Mutations in a nanobody designed against a DUF2312 domain-containing protein

The target was a DUF2312 domain-containing protein from Rhodobacterales, possibly a single domain of it. The site was a helical surface mixing acidic and hydrophobic side chains. Each structure and effect reported here was computed rather than measured.

Target sequence: MSELSNTQKRELIYVSERIKEIAVEKARLEEIRDTLDAGTKDLTESERRQRIYAVERLRRLDDERVEALALRRSYLDDA

Starting nanobody sequence: QVQLVESGGGLVQAGDSLRLSCAASGRTVIHRRMGWFRQAPGKERERVASISARGTYTDYADSVKGRFTISRDNAKRTLYLQMNTLKPEDTAVYYCAASFLLNYVYWGQGTQVTVSS

Backbone model:
Amino acid sequence: MSELSNTQKRELIYVSERIKEIAVEKARLEEIRDTLDAGTKDLTESERRQRIYAVERLRRLDDERVEALALRRSYLDDA
Amino acid sequence: QVQLVESGGGLVQAGDSLRLSCAASGRTVIHRRMGWFRQAPGKERERVASISARGTYTDYADSVKGRFTISRDNAKRTLYLQMNTLKPEDTAVYYCAASFLLNYVYWGQGTQVTVSS
Repeated sequence: MSELSNTQKRELIYVSERIKEIAVEKARLEEIRDTLDAGTKDLTESERRQRIYAVERLRRLDDERVEALALRRSYLDDA
Repeated sequence: QVQLVESGGGLVQAGDSLRLSCAASGRTVIHRRMGWFRQAPGKERERVASISARGTYTDYADSVKGRFTISRDNAKRTLYLQMNTLKPEDTAVYYCAASFLLNYVYWGQGTQVTVSS
């Protein structure tokens, strides 16, 4: 088993915490999107902006999560 | 330990093409977003182009759109910048960079590109 460098250890710790944070952030944004989508009336302009923000943020969080999981797996396989 | 080494810079005339290469080491580099940045004397470093880990998404600074093409070969762990129709304004030190999540944190030493008129 190869030993992780100090930089790799720091990255492993950080991505492990970031994955947890992403899960929390996704849950909140999904609640916002789903609440707005469940309404039976047209959205206000403020609500429309909020929905657009939530959807875009969710996409970016998914991209970040994919990288974080790949890095974590790579480092755990080395450890 | 991601390490990046640029090559391919040089002196060319306006209208010429150049291709920059960045050799990357480290097993995790294939999972990272990469980019080319440049810095002219007396100016701040600016992003020129970026590419996602799998090569599916690219983005360009407005000043280079249509002239420059970023690409990567993950089997060779190499990043490229094809620079066509070069202008004196493209004169700069060009840096290869690799991300940690949303931030570029690994940098090469840079390669000089000089475009004379």

Numbering ran sequentially along each chain rather than by an antibody scheme, and all mutations were in the binder. Initially, CDR1 lay against target E11, A70, L71, S74, Y75 and D78, while CDR3 covered a patch around target Y14, V15 and E67. Each variant was made from, and compared with, the best design so far, termed the incumbent.

The R27L/S99P/L101F variant was predicted to reduce affinity sharply. No reliable pose emerged. In CDR1, R27 had bonded to target S74 and D78; in CDR3, S99 had hydrogen-bonded to target E67, and L101 had nestled against Y14, V15 and their neighbours. Leucine and proline cannot replace those polar side chains, but no single mutation could be blamed.

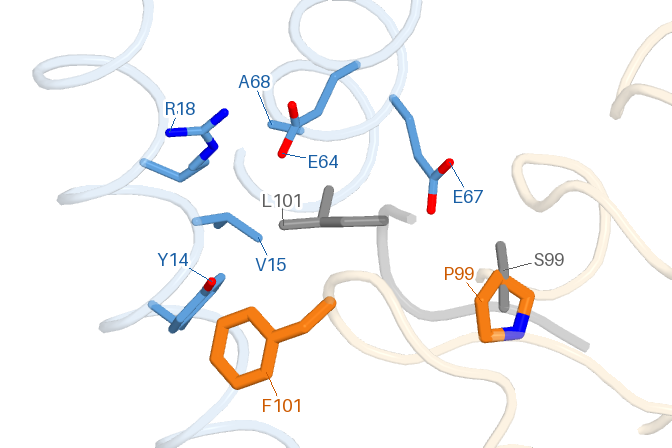
L101F and S99P overlaid on the earlier pose near target Y14 and E67, with old side chains gray, new ones orange and target residues blue. In every panel, a dashed line is a polar contact in that particular model; the text counts only contacts that most of the models share.

For H31Y/L102G/N103V, the computed result was weaker binding. In CDR1, Y31 added target L71 to the histidine's contact with A70. In CDR3, G102 and its neighbour L101 both lost target E64, while position 103 made no lasting contact either way. The lost packing may have outweighed the gain.

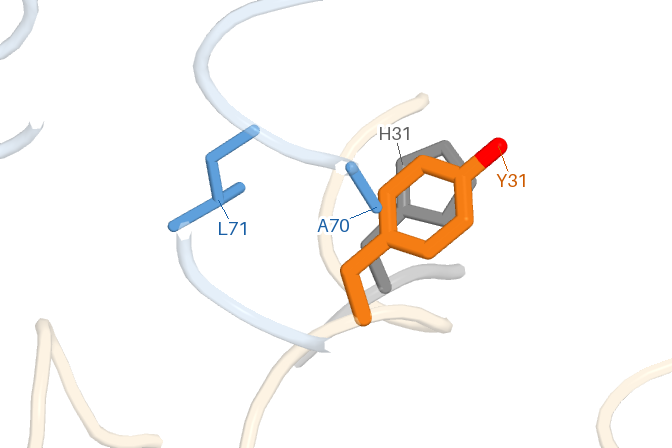
H31Y beside target A70 and L71.

With T28N/R33P/L102G, binding was expected to decrease relative to the incumbent. In CDR1, the more polar N28 kept target L71 but lost Y75, and P33 rested on E67, which arginine had only grazed. CDR3 lost contacts with target V15, E64 and E67, suggesting a generally looser fit.

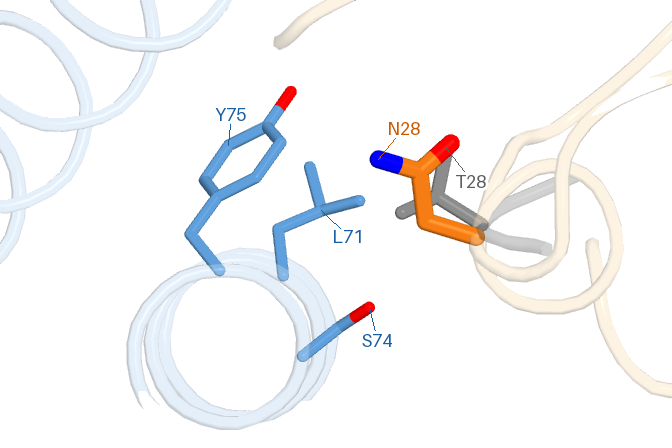
T28N near target L71, S74 and Y75.

As a result of T56I/Y57I/F100Y, predicted affinity was gained, and this variant became the incumbent. The pose shifted. In CDR2, two previously uninvolved positions reached the target: I56 made a backbone hydrogen bond with R59, and I57 lay against R59, R60 and D63. In CDR3, F100 had contacted target E11, Y14, V15 and L71, whereas Y100 sat against T7 and E11 and hydrogen-bonded to the T7 backbone. Binder S52 and R33 gained polar links to target D63 and E67, respectively, while S99 and L101 lost their hydrogen bonds to E67. The gain could not be apportioned from this variant alone.

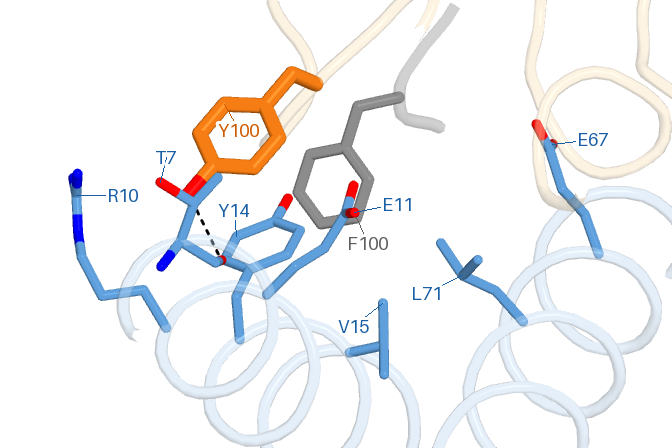
F100Y among target T7, E11, Y14, V15 and L71.

The A53E/Y100A/L101F variant was strongly affinity-reducing in the prediction. It had no dependable pose. A53 in CDR2 had touched target E67, where a glutamate would plausibly be repelled. Alanine also removed the ring and hydroxyl of Y100, and phenylalanine added bulk where L101 had met target E11 and Y14.

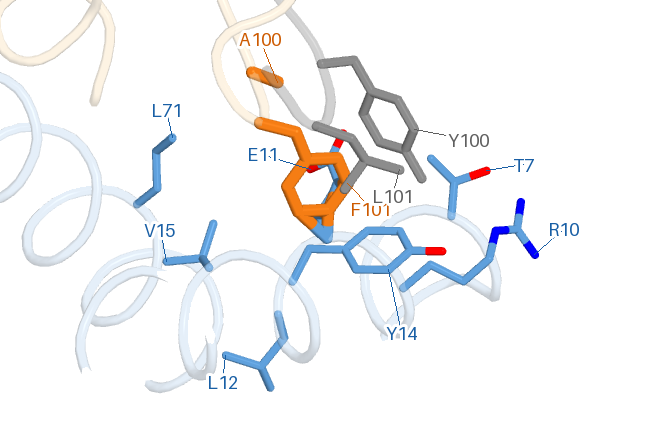
L101F and Y100A near target T7, E11 and Y14.

L102F left computed binding essentially unaltered, and it was not retained. Leucine had leaned on target Y14, and phenylalanine reached R18 as well. Extra contact here apparently counted for little.

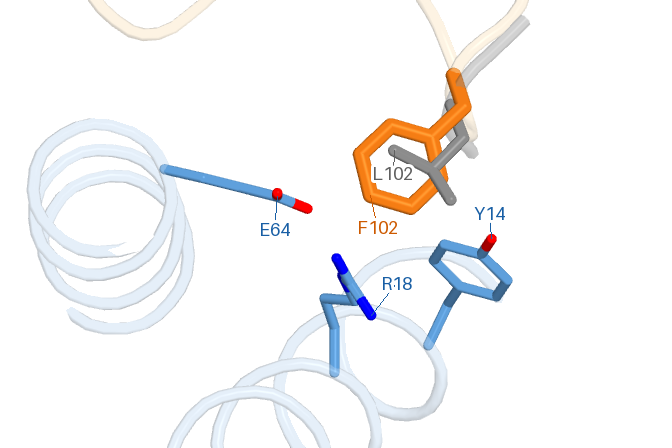
L102F near target Y14, R18 and E64.

On reversion by Y100F, binding was expected to decrease. Without its hydroxyl, the ring lost the hydrogen bond to the target T7 backbone and returned to E11, Y14, V15 and L71. Binder L101 traded target E11 for R18, and L102 left Y14. This isolated the tyrosine as a contributor to the earlier gain, probably because its hydroxyl anchored the loop.

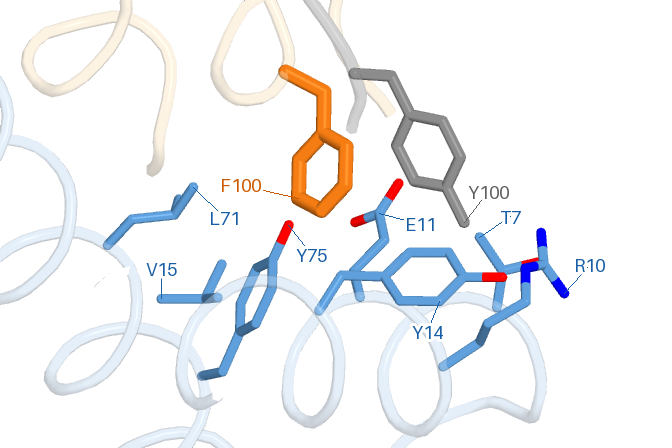
Y100F among target T7, E11, Y14, V15 and L71.

Through Y100R, much predicted affinity was lost. Arginine touched only target E11, forming no salt bridge with it and no bond to T7, while binder T28 and L102 lost target Y75 and Y14, respectively. A flexible cation seemed a poor substitute for a rigid ring, even beside an acid.

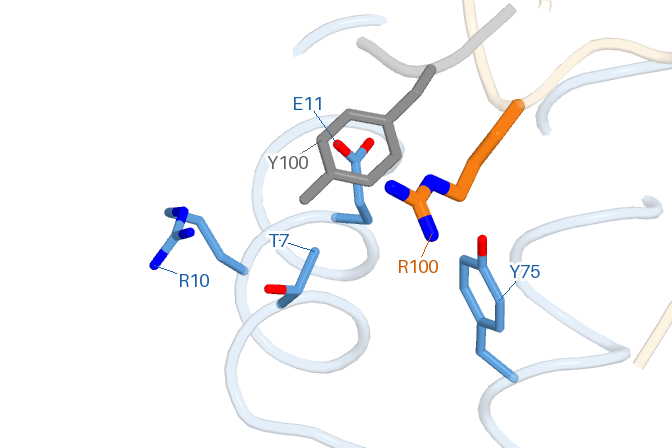
Y100R near target T7, R10 and E11.

R32Y was modelled as a severely affinity-reducing change. The complex could not be placed with confidence. This CDR1 arginine had formed a salt bridge with target E11 and a hydrogen bond with Y75, and uncharged tyrosine presumably could not link the two in the same way.

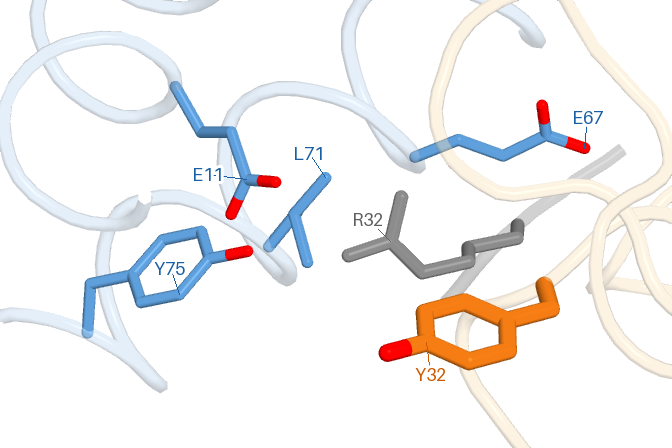
R32Y near target E11, L71 and Y75.

The computation for R54H gave far weaker binding. No trustworthy pose was found. R54 in CDR2 had paired with target D63 and lain along V66, and histidine, shorter and mostly neutral, was probably unable to do either well.

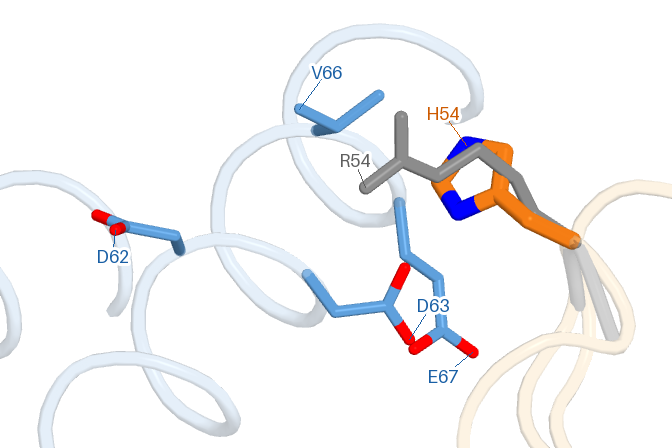
R54H overlaid on the earlier pose near target D62, D63, V66 and E67.

With H31Y/R33A/I56G, binding was expected to fall steeply. The binder's placement was uncertain. H31 had covered target A70 and L71, R33 had formed a salt bridge with E67, and I56 had made a backbone bond with R59. Added bulk, lost charge or a more flexible CDR2 could each have contributed.

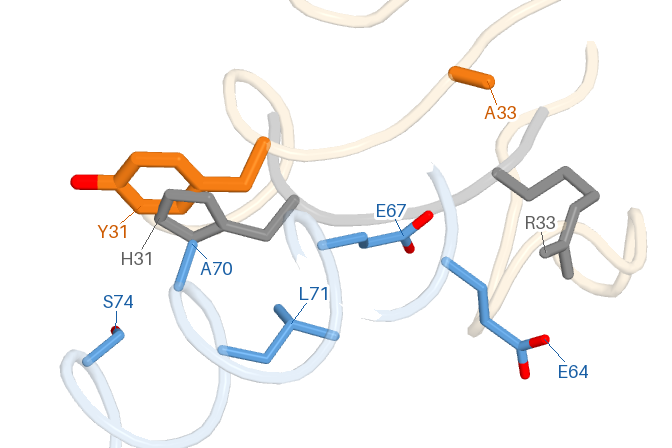
H31Y and R33A near target E67, A70 and L71.

R54N brought a loss of predicted affinity, though a smaller one than R54H. Asparagine held no stable contact with the target, and neighbouring S52 and A53 lost their contacts with target D63 and E67. Gains elsewhere, including a restored bond from binder S99 to target E67, did not compensate. Both substitutions suggested that position 54 needed arginine's reach and charge.

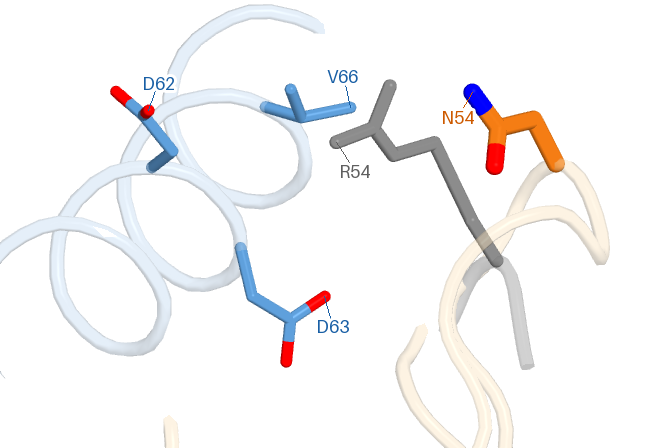
R54N near target D62, D63 and V66.

L102G alone was predicted to enhance affinity, and it was carried forward in the new incumbent. Glycine scarcely brushed target Y14, where leucine had rested. Binder R33 also lost its salt bridge with target E67, and R54 its packing on D63, although that charge pair survived. The contacts did not explain the gain; glycine may have allowed CDR3 a more favourable shape. Its earlier appearances had come with other mutations and before the pose shifted.

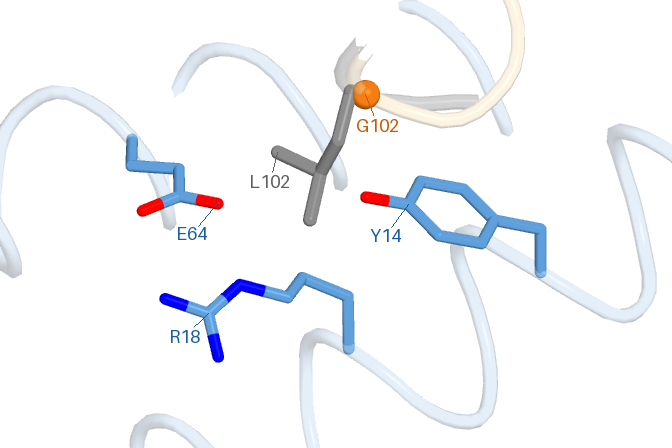
L102G near target Y14, R18 and E64.

For T28Y/R54S/L101P, computed binding was much weaker. No credible pose resulted. T28 had fitted against target L71 and Y75, R54 had paired with D63, and L101 had lain across R10, E11 and Y14. Losing the arginine was consistent with the earlier results at position 54, but a bulkier CDR1 and a proline in CDR3 may also have mattered.

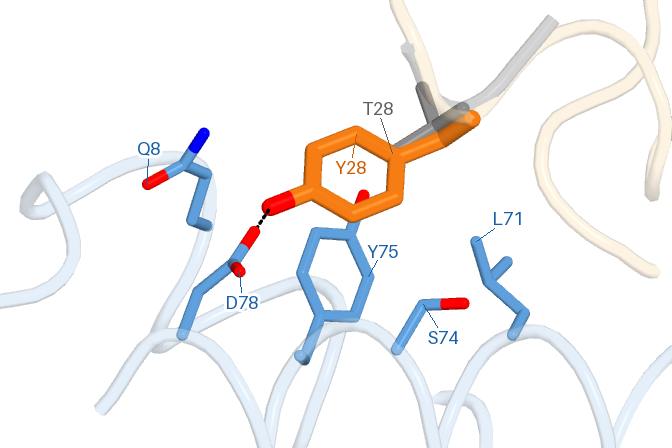
T28Y near target L71, S74, Y75 and D78.

After T28W/R33D/S52Y, binding was expected to drop far below that of the incumbent. The pose was again unresolved. Large rings replaced T28, beside target L71 and Y75, and S52, which had hydrogen-bonded to D63. Aspartate put a negative charge at a position that had skimmed target E67. Crowding and repulsion were both plausible.

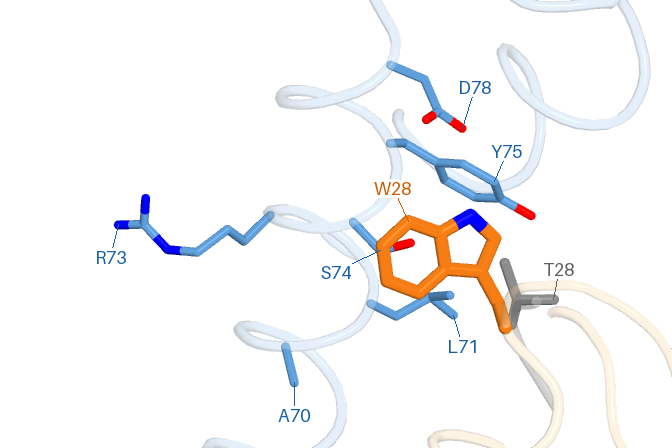
T28W overlaid on the earlier pose near target L71, S74 and Y75.

As a result of R33K/I56T/Y100F, a large part of the predicted affinity was lost. Like arginine, K33 only grazed target E67, while T56 gained a hydrogen bond to D63, which isoleucine had hardly touched. F100 again gave up target T7 for the patch around Y14 and V15. Binder R32 lost its bonds to target E11 and Y75, and T28 also left Y75, so the disturbance of both CDR1 and CDR3 probably outweighed the new bond.

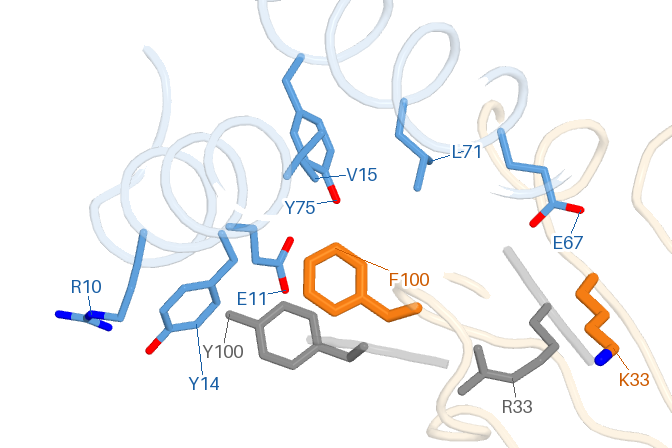
Y100F and R33K near target E11, Y14, E67 and Y75.

L101F alone was a strongly affinity-reducing change in the model. Phenylalanine kept leucine's contacts with target R10, E11 and Y14 and even added a backbone hydrogen bond with E11, so the contacts did not account for the loss. The rigid ring may have fitted less well, which could also have affected the two earlier variants containing it.

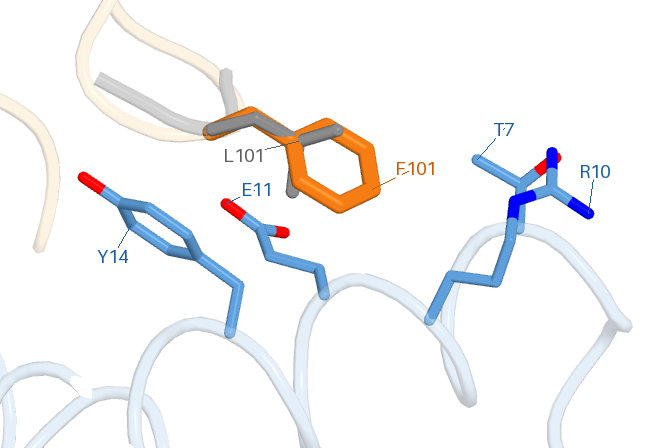
L101F near target T7, R10, E11 and Y14.

The best design overall carried T56I, Y57I, F100Y and L102G. It was predicted to bind far better than the starting nanobody, with a confidently modelled interface.

Final nanobody sequence: QVQLVESGGGLVQAGDSLRLSCAASGRTVIHRRMGWFRQAPGKERERVASISARGIITDYADSVKGRFTISRDNAKRTLYLQMNTLKPEDTAVYYCAASYLGNYVYWGQGTQVTVSS

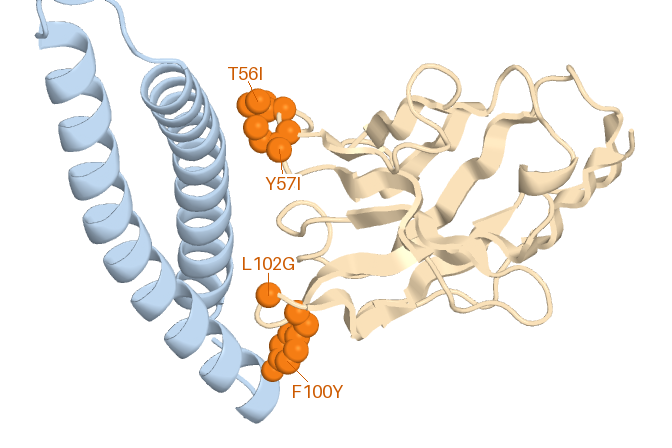
The final complex, with the target pale blue, the binder pale orange and side chains differing from the start shown as orange spheres.

The predictions favoured a binder that met this target's acids with long, positive side chains: R32 at target E11 and Y75, and R54 at D63 and V66. In CDR3, they favoured tyrosine at 100 to reach the target T7 backbone, leucine at 101 against R10, E11 and Y14, and, in this pose, glycine at 102.

Other binder positions supported the modelled interface but were not tested singly. R27 engaged target S74 and D78, while T28 and H31 covered the surface around L71. Small S52 and A53 fitted against target D63 and E67, and I57 and D59 met target R60 through packing and a salt bridge, respectively. The predictions argued against replacing R32, R54 or Y100 and against phenylalanine at 101. Less certainly, they disfavoured large rings at 28, 31 and 52 and acidic residues facing target E67. Added contacts alone did not reliably improve predicted binding.